The target is glycerol-3-phosphate cytidylyltransferase from Pseudomonadota.

Target sequence: MTRVLVDMSLTLFHHGHVRLLKKAAELGHVTVALTIDEEIKRVKGFVPPLKFEQRKEIALSIRYVDEVIPCNWLIDESFLDLHKIDLLVHGEDYENSVPDHRTVIFPRTEGISSSLLRNDVFN

Starting nanobody, numbered sequentially along its chain: QLQLVESGGGLVQAGGSMRLSCAASGFIGNYGVGWHRQAPGKQRELVAKIFRSFSNYDDSVKGRFTISRDNTKNTVYLQMNSLKVEDTAVYYCAAIKIPTFDDDRYWGQGTQVTVSS

A model of the two together, with the target as the first chain:
Amino acid sequence: MTRVLVDMSLTLFHHGHVRLLKKAAELGHVTVALTIDEEIKRVKGFVPPLKFEQRKEIALSIRYVDEVIPCNWLIDESFLDLHKIDLLVHGEDYENSVPDHRTVIFPRTEGISSSLLRNDVFN
Amino acid sequence: QLQLVESGGGLVQAGGSMRLSCAASGFIGNYGVGWHRQAPGKQRELVAKIFRSFSNYDDSVKGRFTISRDNTKNTVYLQMNSLKVEDTAVYYCAAIKIPTFDDDRYWGQGTQVTVSS
């Protein structure tokens, strides 16, 4: 079975995440690499309102997700190898340090991001 | 539009072998390509799929069927060995462009495989 990793922060969960996970499940077994709180703060500059364990509980409730593991912000090839992952899947707004032949990059869901949703909720 | 044409079906005795071909009208390197089959009165079911070098098989065909691709010919193959009567079906090639949220699948018209005892 092809093993697929999807890296996500899930600071504000939305249907774009579900669509991406559904597509990843069509490729094989789905592991979500969920960004740890410290890395979200370091990179985005805010403390996530839901902490890692709460975001993990949400991710595991999604029927396309088989496993959830913690990760730093940037995924590299050694991380894929350590977890026996074949393919990294993410949206086009994400970065990685993985060779192109091991990545599948999906277009951004139209008009939706956690940043946009947070801005709409708080003004 | 990607067009798919299956070939290679026919009549074969149980225990025999057959190779199906799925010829595409264009480059298939960014497509996931699969073989599905539909027996009379049953729903269409996935048999095998390939994306890049990664192949996946339904449990009923593991060890007997092999999916492969030749990107220089834009063709995907299904090698079927140790055929059983229950493998009798119309076999369809299907393709989906992977880095997209479009759910459109491109289907061939199918090729009949009949396995006789």
């Amino acid at each position: 079975m092809t093993r697929v990793l999807v890296d996500m922060s899930l600071t504000l969960f939305h249907h774009g995440h579900v669509r991406l996970l559904k597509k990843a499940a069509e490729l094989g077994h789905v592991t979500v690499a969920l960004t740890i709180d410290e890395e979200i703060k370091r990179v985005k500059g805010f403390v996530p309102p839901l902490k890692f364990e709460q975001r993990k509980e949400i991710a595991l409730s999604i029927r396309y997700v088989d496993e959830v593991i913690p990760c730093n912000w940037l995924i590299d090839e050694s991380f894929l190898d350590l977890h026996k992952i074949d393919l990294l899947v993410h949206g086009e707004d994400y970065e990685n340090s993985v060779p192109d032949h091991r990545t599948v990059i999906f277009p951004r869901t139209e008009g939706i991001s956690s940043s946009l949703l947070r801005n709409d909720v708080f003004n | 539009q990607l067009q798919l044409v299956e070939s290679g079906g026919g009549l074969v005795q149980a225990g025999g072998s057959m190779r199906l071909s799925c010829a595409a009208s264009g480059f298939i390197g960014n497509y996931g390509v699969g073989w599905h089959r539909q027996a009379p009165g049953k729903q269409r079911e996935l048999v095998a799929k390939i994306f890049r070098s990664f192949s996946n098989y339904d449990d009923s065909v593991k060890g007997r069927f092999t999916i492969s691709r030749d990107n220089t010919k834009n063709t995907v193959y299904l090698q079927m060995n140790s055929l059983k009567v229950e493998d009798t079906a119309v076999y369809y090639c299907a393709a989906i462009k992977i880095p997209t949220f479009d759910d459109d699948r491109y289907w061939g018209q199918g090729t009949q495989v009949t396995v006789s005892s």

All structures and outcomes here are computed predictions of the interface, not measurements.

## Design 1

The starting nanobody is our first template. Its Ile98 grazes target Leu27, Val104 and Phe106, while its Asp103 forms a salt bridge with target Lys23 near the like-charged Glu26. What happens if we change isoleucine 98 to glutamine and aspartate 103 to threonine?

Result: Predicted affinity decreases sharply, and no reliable pose emerges. Losing the charge pair or bringing a polar group near hydrophobic residues could be responsible.

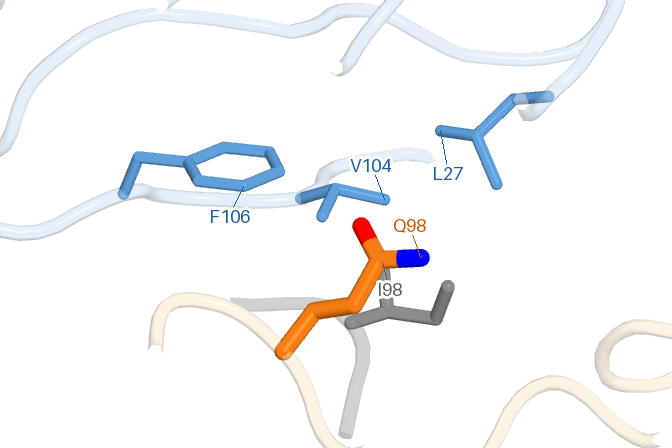
Isoleucine 98 to glutamine, overlaid on the template pose, with the old side chain gray, the new one orange and target Leu27, Val104 and Phe106 blue. Only one of the repeated predictions is pictured each time, with dashes for its possible hydrogen bonds; the discussion ignores those that don't recur across predictions.

## Design 2

In the binder's CDR2 loop, Phe54 rests against target Thr2, Asp86 and Leu87. With that aspartate nearby, how does changing phenylalanine 54 to lysine fare?

Result: The design scores far below the template and cannot be placed with confidence. A possible charge pair apparently does not make up for the ring's broad packing surface.

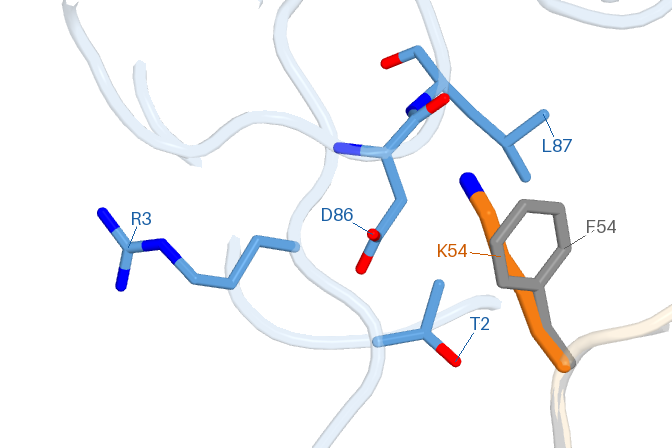
Phenylalanine 54 to lysine, overlaid on the template pose beside target Thr2, Asp86 and Leu87.

## Design 3

Binder Arg52 hydrogen-bonds to the backbone of target His101 and Thr103, and binder Ser55 brushes target Thr2. What follows from changing arginine 52 to asparagine and serine 55 to arginine?

Result: Computed binding goes down steeply, leaving the pose uncertain. Asparagine may be too short to reach that backbone, or the new arginine may crowd the interface.

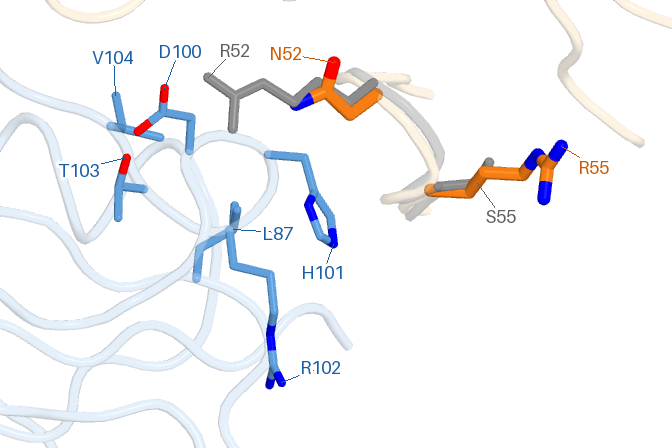
Arginine 52 to asparagine and serine 55 to arginine, overlaid on the template pose near target His101 and Thr103.

## Design 4

Consider the binder's Arg52, bonded to the target backbone, together with its Phe54, lying against target Thr2, Asp86 and Leu87. What if we change arginine 52 to glutamine and phenylalanine 54 to isoleucine?

Result: Predicted binding is greatly reduced, with no dependable pose. Keeping one position polar and the other hydrophobic seems insufficient, though either edit could explain the loss.

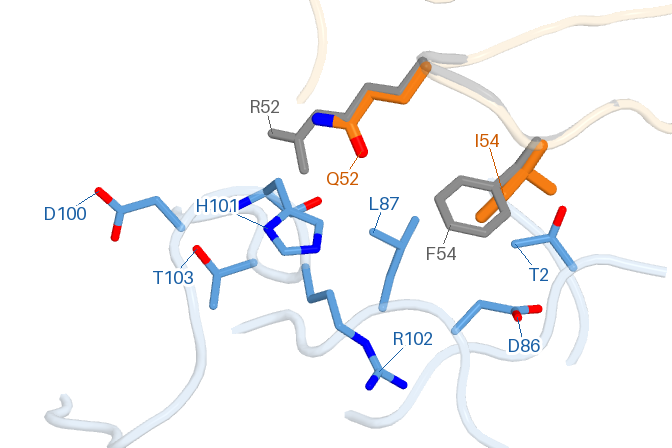
Arginine 52 to glutamine and phenylalanine 54 to isoleucine, overlaid on the template pose near target Leu87, His101 and Thr103.

## Design 5

In the binder's CDR3 loop, Pro99 sits against target Ile105, and neighbouring Thr100 skims target Lys23, Phe106 and Pro107. What comes of changing proline 99 to leucine and threonine 100 to glutamate?

Result: There is a large decrease in predicted affinity, and the pose is unresolved. Proline's rigidity may help shape the loop, but the glutamate could also contribute.

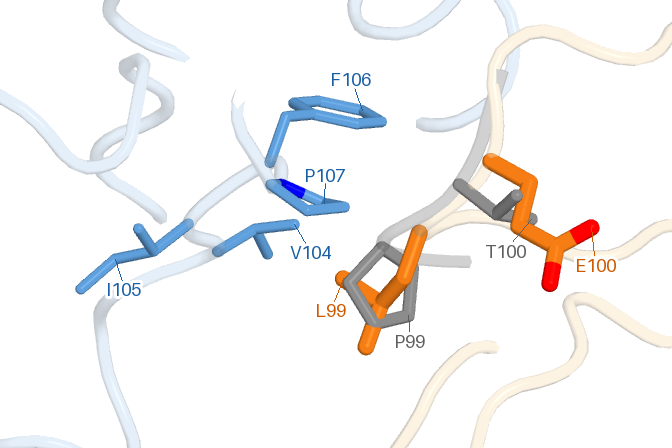
Proline 99 to leucine and threonine 100 to glutamate, with target Val104 through Pro107.

## Design 6

Binder Phe51 lies on a hydrophobic patch formed by target Leu27, Leu87 and Val104. How does this patch respond to changing phenylalanine 51 to isoleucine?

Result: Computed binding goes far down, without a credible pose. Both residues are hydrophobic, so the patch probably needs the ring's size or flat shape.

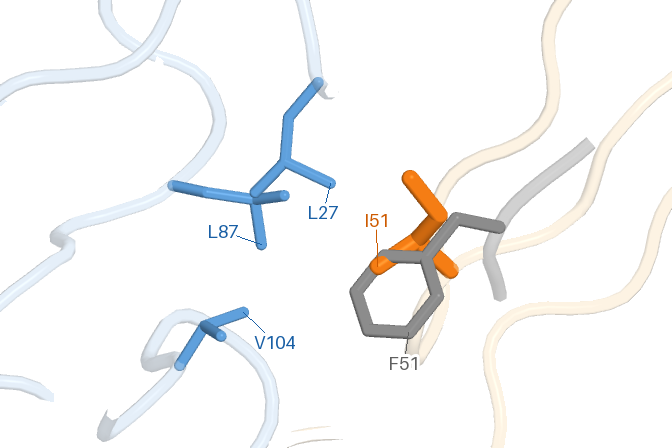
Phenylalanine 51 to isoleucine, with target Leu27, Leu87 and Val104.

## Design 7

Binder Arg52 reaches the backbone of target His101 and Thr103, while binder Phe101 contacts target Arg19, Leu20, Lys23, Phe106 and Pro107. What about changing arginine 52 to histidine and phenylalanine 101 to glutamate?

Result: This pair scores far below the template and has no trustworthy pose. Histidine may lack the reach, and glutamate may fit poorly in a partly hydrophobic site despite the positive charges there.

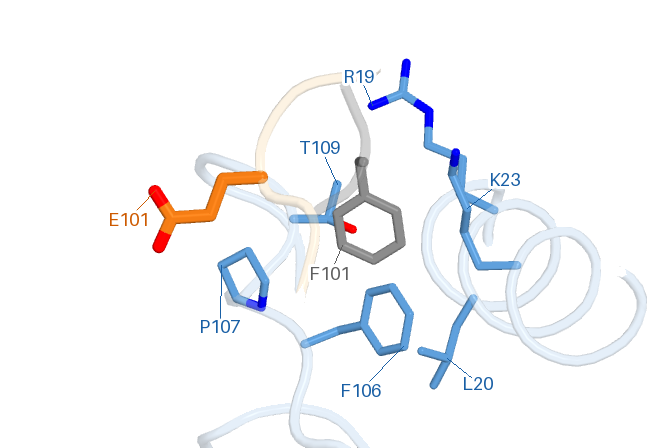
Phenylalanine 101 to glutamate, overlaid on the template pose among target Arg19, Leu20, Lys23 and Phe106.

## Design 8

The binder's Lys49 donates a hydrogen bond to the backbone of target Glu26, in a helix. What does changing lysine 49 to tyrosine do?

Result: Predicted affinity decreases greatly, and no clear pose is found. A rigid ring probably cannot present a donor where the flexible lysine does.

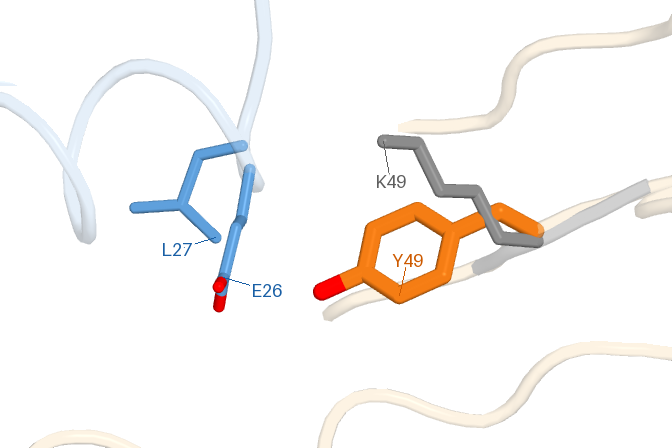
Lysine 49 to tyrosine, overlaid on the template pose beside target Glu26 and Leu27.

## Design 9

Binder Ser55 lightly touches target Thr2. Binder Asn56 rests on target Met1 and hydrogen-bonds to Thr2's backbone and side chain. What should we expect from changing serine 55 to alanine and asparagine 56 to aspartate?

Result: Predicted binding is improved, and both edits enter the template. Ala55 remains a marginal contact, while Asp56 keeps the earlier interactions and adds packing against target Thr2. Its negative charge may suit the target's amino terminus, although the edits are not tested separately.

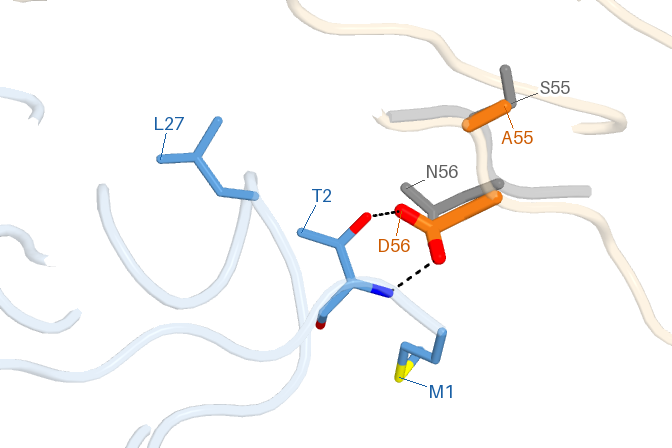
Serine 55 to alanine and asparagine 56 to aspartate, with target Met1, Thr2 and Leu27.

## Design 10

In the new template, Lys49 still bonds to the backbone of target Glu26. How does changing lysine 49 to tyrosine fare in this setting?

Result: Once again computed binding goes down sharply, with no reliable pose. The repeat suggests that the lysine's hydrogen bond or charge matters in both templates.

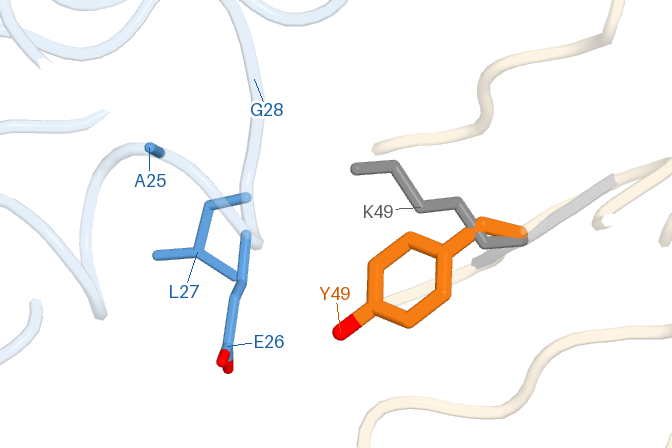
Lysine 49 to tyrosine, overlaid on the template pose near target Ala25 through Gly28.

## Design 11

Binder Asp56 lies against target Met1 and hydrogen-bonds to Thr2, while binder Ile98 just reaches target Leu27, Val104 and Phe106. What if we change aspartate 56 to phenylalanine and isoleucine 98 to phenylalanine?

Result: The design scores far below the template, and its placement is uncertain. Lost hydrogen bonds at position 56 or crowding by either ring could explain this.

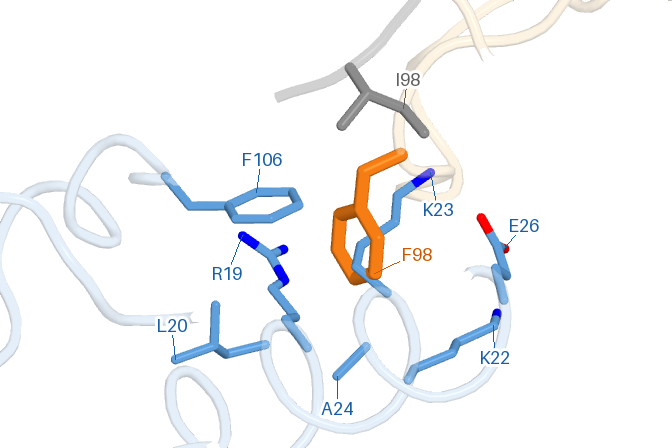
Isoleucine 98 to phenylalanine, overlaid on the template pose near target Lys23, Glu26 and Phe106.

## Design 12

The binder's Phe54 still covers target Thr2, Asp86 and Leu87. What is the effect of changing phenylalanine 54 to threonine, which is small and uncharged?

Result: Predicted binding is heavily reduced, with no convincing pose. Since lysine also fares badly here, the missing ring is the likely common cause.

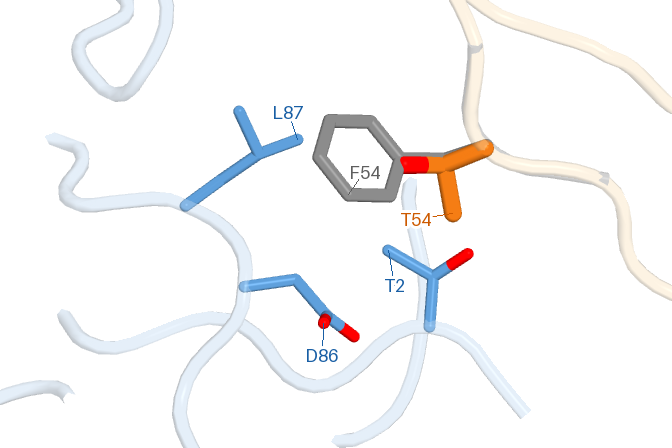
Phenylalanine 54 to threonine, overlaid on the template pose beside target Thr2, Asp86 and Leu87.

## Design 13

In this template, Pro99 lies along the target strand at Val104, Ile105 and Phe106. What happens when we change only proline 99 to leucine?

Result: Predicted affinity decreases. Leu99 keeps its packing only with target Val104, although the backbone of binder Lys97 gains a hydrogen bond to target Lys23. Proline's compact ring probably fits this loop shape better.

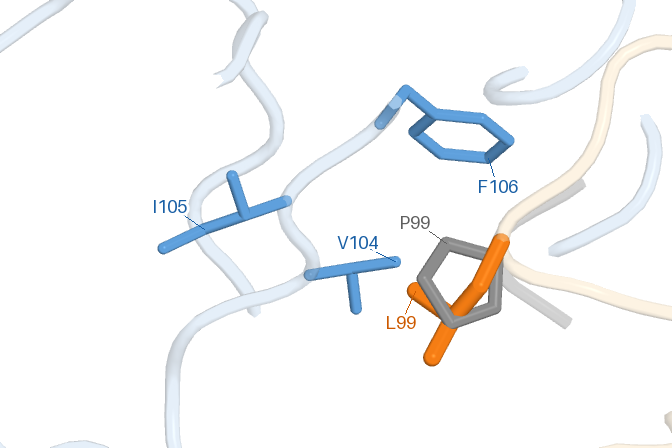
Proline 99 to leucine, with target Val104, Ile105 and Phe106.

## Design 14

Binder Asp56 combines packing against target Met1 and Thr2 with hydrogen bonds to Thr2. What does changing aspartate 56 to phenylalanine do by itself?

Result: Computed binding goes down steeply, and the pose is undetermined. This edit is damaging even without its partner from design 11, probably because the ring is bulky and cannot supply those hydrogen bonds.

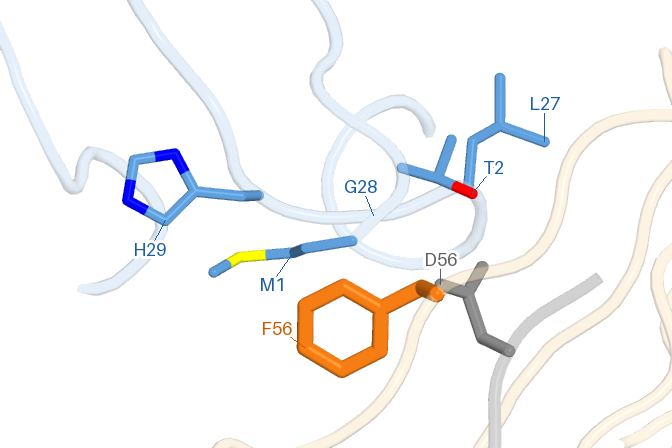
Aspartate 56 to phenylalanine, with target Met1, Thr2 and Leu27.

## Design 15

Binder Arg52 bonds to the target backbone at His101 and Thr103, and binder Asp56 does so at Thr2. How do hydrogen-bonding aromatics fare if we change arginine 52 to tyrosine and aspartate 56 to tryptophan?

Result: The design scores far below the template, with no dependable pose. Either ring may hold its polar group out of position or take up too much room.

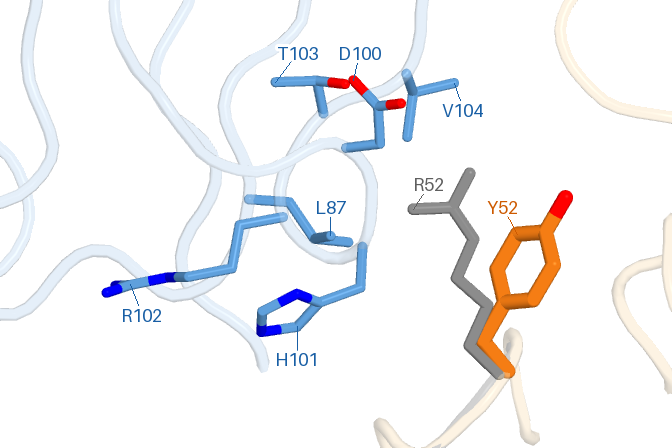
Arginine 52 to tyrosine, overlaid on the template pose near target His101, Arg102 and Thr103.

## Design 16

Target Glu26 receives a hydrogen bond to its backbone from binder Lys49 and a glancing touch from binder Ile96. What follows from changing lysine 49 to isoleucine and isoleucine 96 to asparagine?

Result: Predicted binding is greatly reduced, and the binder cannot be placed reliably. Losing the lysine is a plausible cause, given the tyrosine designs, but Asn96 may share the blame.

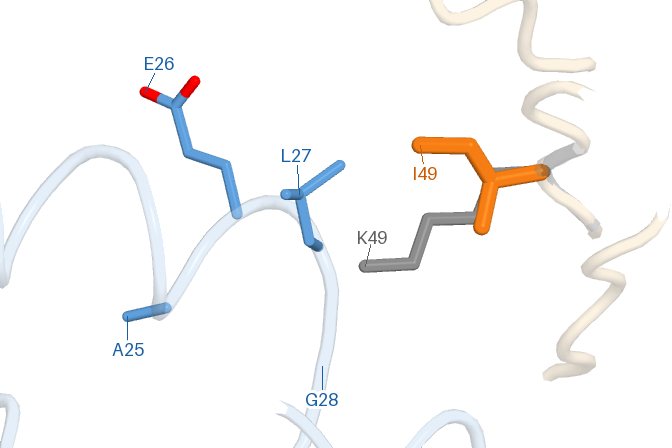
Lysine 49 to isoleucine, overlaid on the template pose near target Ala25 through Gly28.

## Design 17

Binder Lys97 makes no consistent contact with the target. What happens when we reverse its charge, changing lysine 97 to glutamate?

Result: Predicted affinity increases, and Glu97 joins the template. The backbones of binder Glu97 and Thr100 now hydrogen-bond to target Lys23. Binder Ile96 settles against target Glu26, while binder Pro99 loses its packing along the target strand. Because Glu97 bonds through its backbone, the charge probably acts indirectly, letting CDR3 shift toward the helix bearing target Arg19, Lys22 and Lys23.

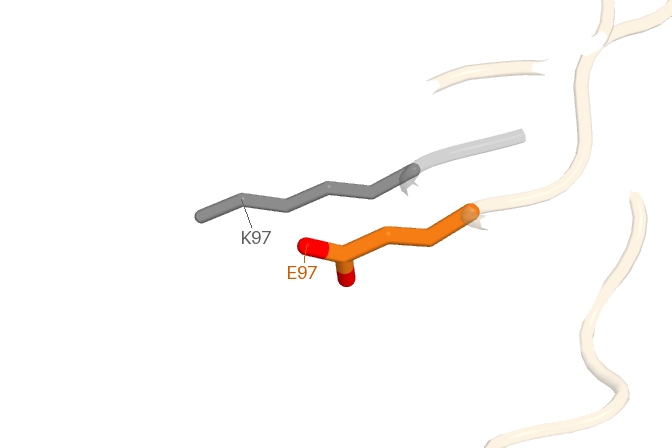
Lysine 97 to glutamate, with no target residue close enough to be drawn.

## Design 18

Binder Asp56 still engages target Met1 and Thr2, while binder Pro99 now only skims target Val104 through Pro107. What if we change aspartate 56 to asparagine and proline 99 to valine?

Result: Computed binding goes down. Asn56 keeps its contacts and adds a hydrogen bond to the backbone of target Leu27, and Val99 remains peripheral. Binder Ile98 gains packing against target Glu26, but binder Arg52 loses its bond to the backbone of target His101. These mixed changes do not clearly explain the decline.

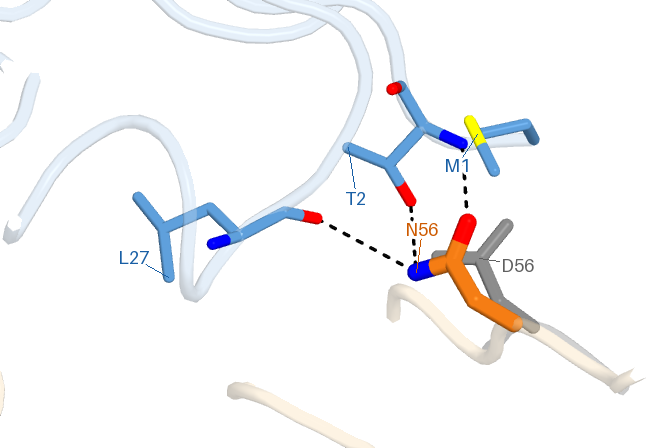
Aspartate 56 to asparagine, with target Met1, Thr2 and Leu27.

## Design 19

Binder Glu97 bonds through its backbone to target Lys23, and binder Phe101 nestles among target Arg19, Leu20, Phe106 and Pro107. What comes of changing glutamate 97 to aspartate and phenylalanine 101 to methionine?

Result: Predicted binding is essentially unchanged, and the template stays. Asp97 preserves the backbone bond, while Met101 packs only against target Arg19 and Phe106. Retaining the negative charge and the hydrophobic character may be enough, though opposing effects could cancel.

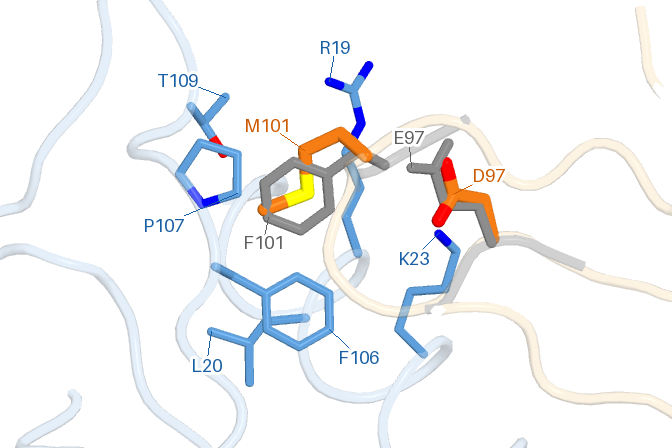
Glutamate 97 to aspartate and phenylalanine 101 to methionine, with target Arg19, Leu20, Lys23 and Phe106.

## What the target wants

The best overall is design 17, which combines serine 55 to alanine, asparagine 56 to aspartate and lysine 97 to glutamate. It scores far above the starting nanobody, with moderate confidence in its predicted interface.

Final sequence: QLQLVESGGGLVQAGGSMRLSCAASGFIGNYGVGWHRQAPGKQRELVAKIFRSFADYDDSVKGRFTISRDNTKNTVYLQMNSLKVEDTAVYYCAAIEIPTFDDDRYWGQGTQVTVSS

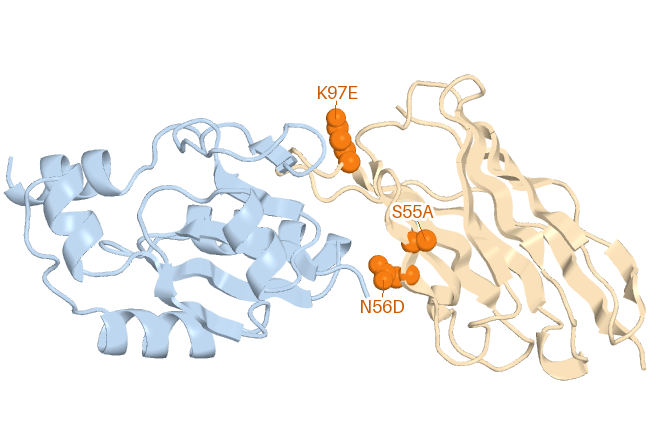
The final complex, with the target pale blue, the binder pale orange and side chains that differ from the start as orange spheres.

In the binder's CDR2, the predictions favor phenylalanine at position 51, against target Leu27, Leu87 and Val104, and at position 54, against target Thr2, Asp86 and Leu87. They also favor long, positive side chains that reach the target backbone, namely Lys49 and Arg52, although Arg52 is only ever edited alongside another residue. Position 56 suits a small hydrogen-bonding partner for target Thr2, with aspartate beside Ala55 doing best.

In CDR3, the predictions favor an acidic residue at position 97, proline at 99 and a sizeable hydrophobic residue at 101, where methionine appears tolerable. In the final model, this loop's backbone bonds to target Lys23, while binder Asp103 and Arg105 form salt bridges with target Lys22 and Glu26, respectively.

The predictions argue against removing either of those CDR2 rings, replacing the side chains that reach the target backbone, putting a bulky aromatic at position 56 or keeping lysine at position 97.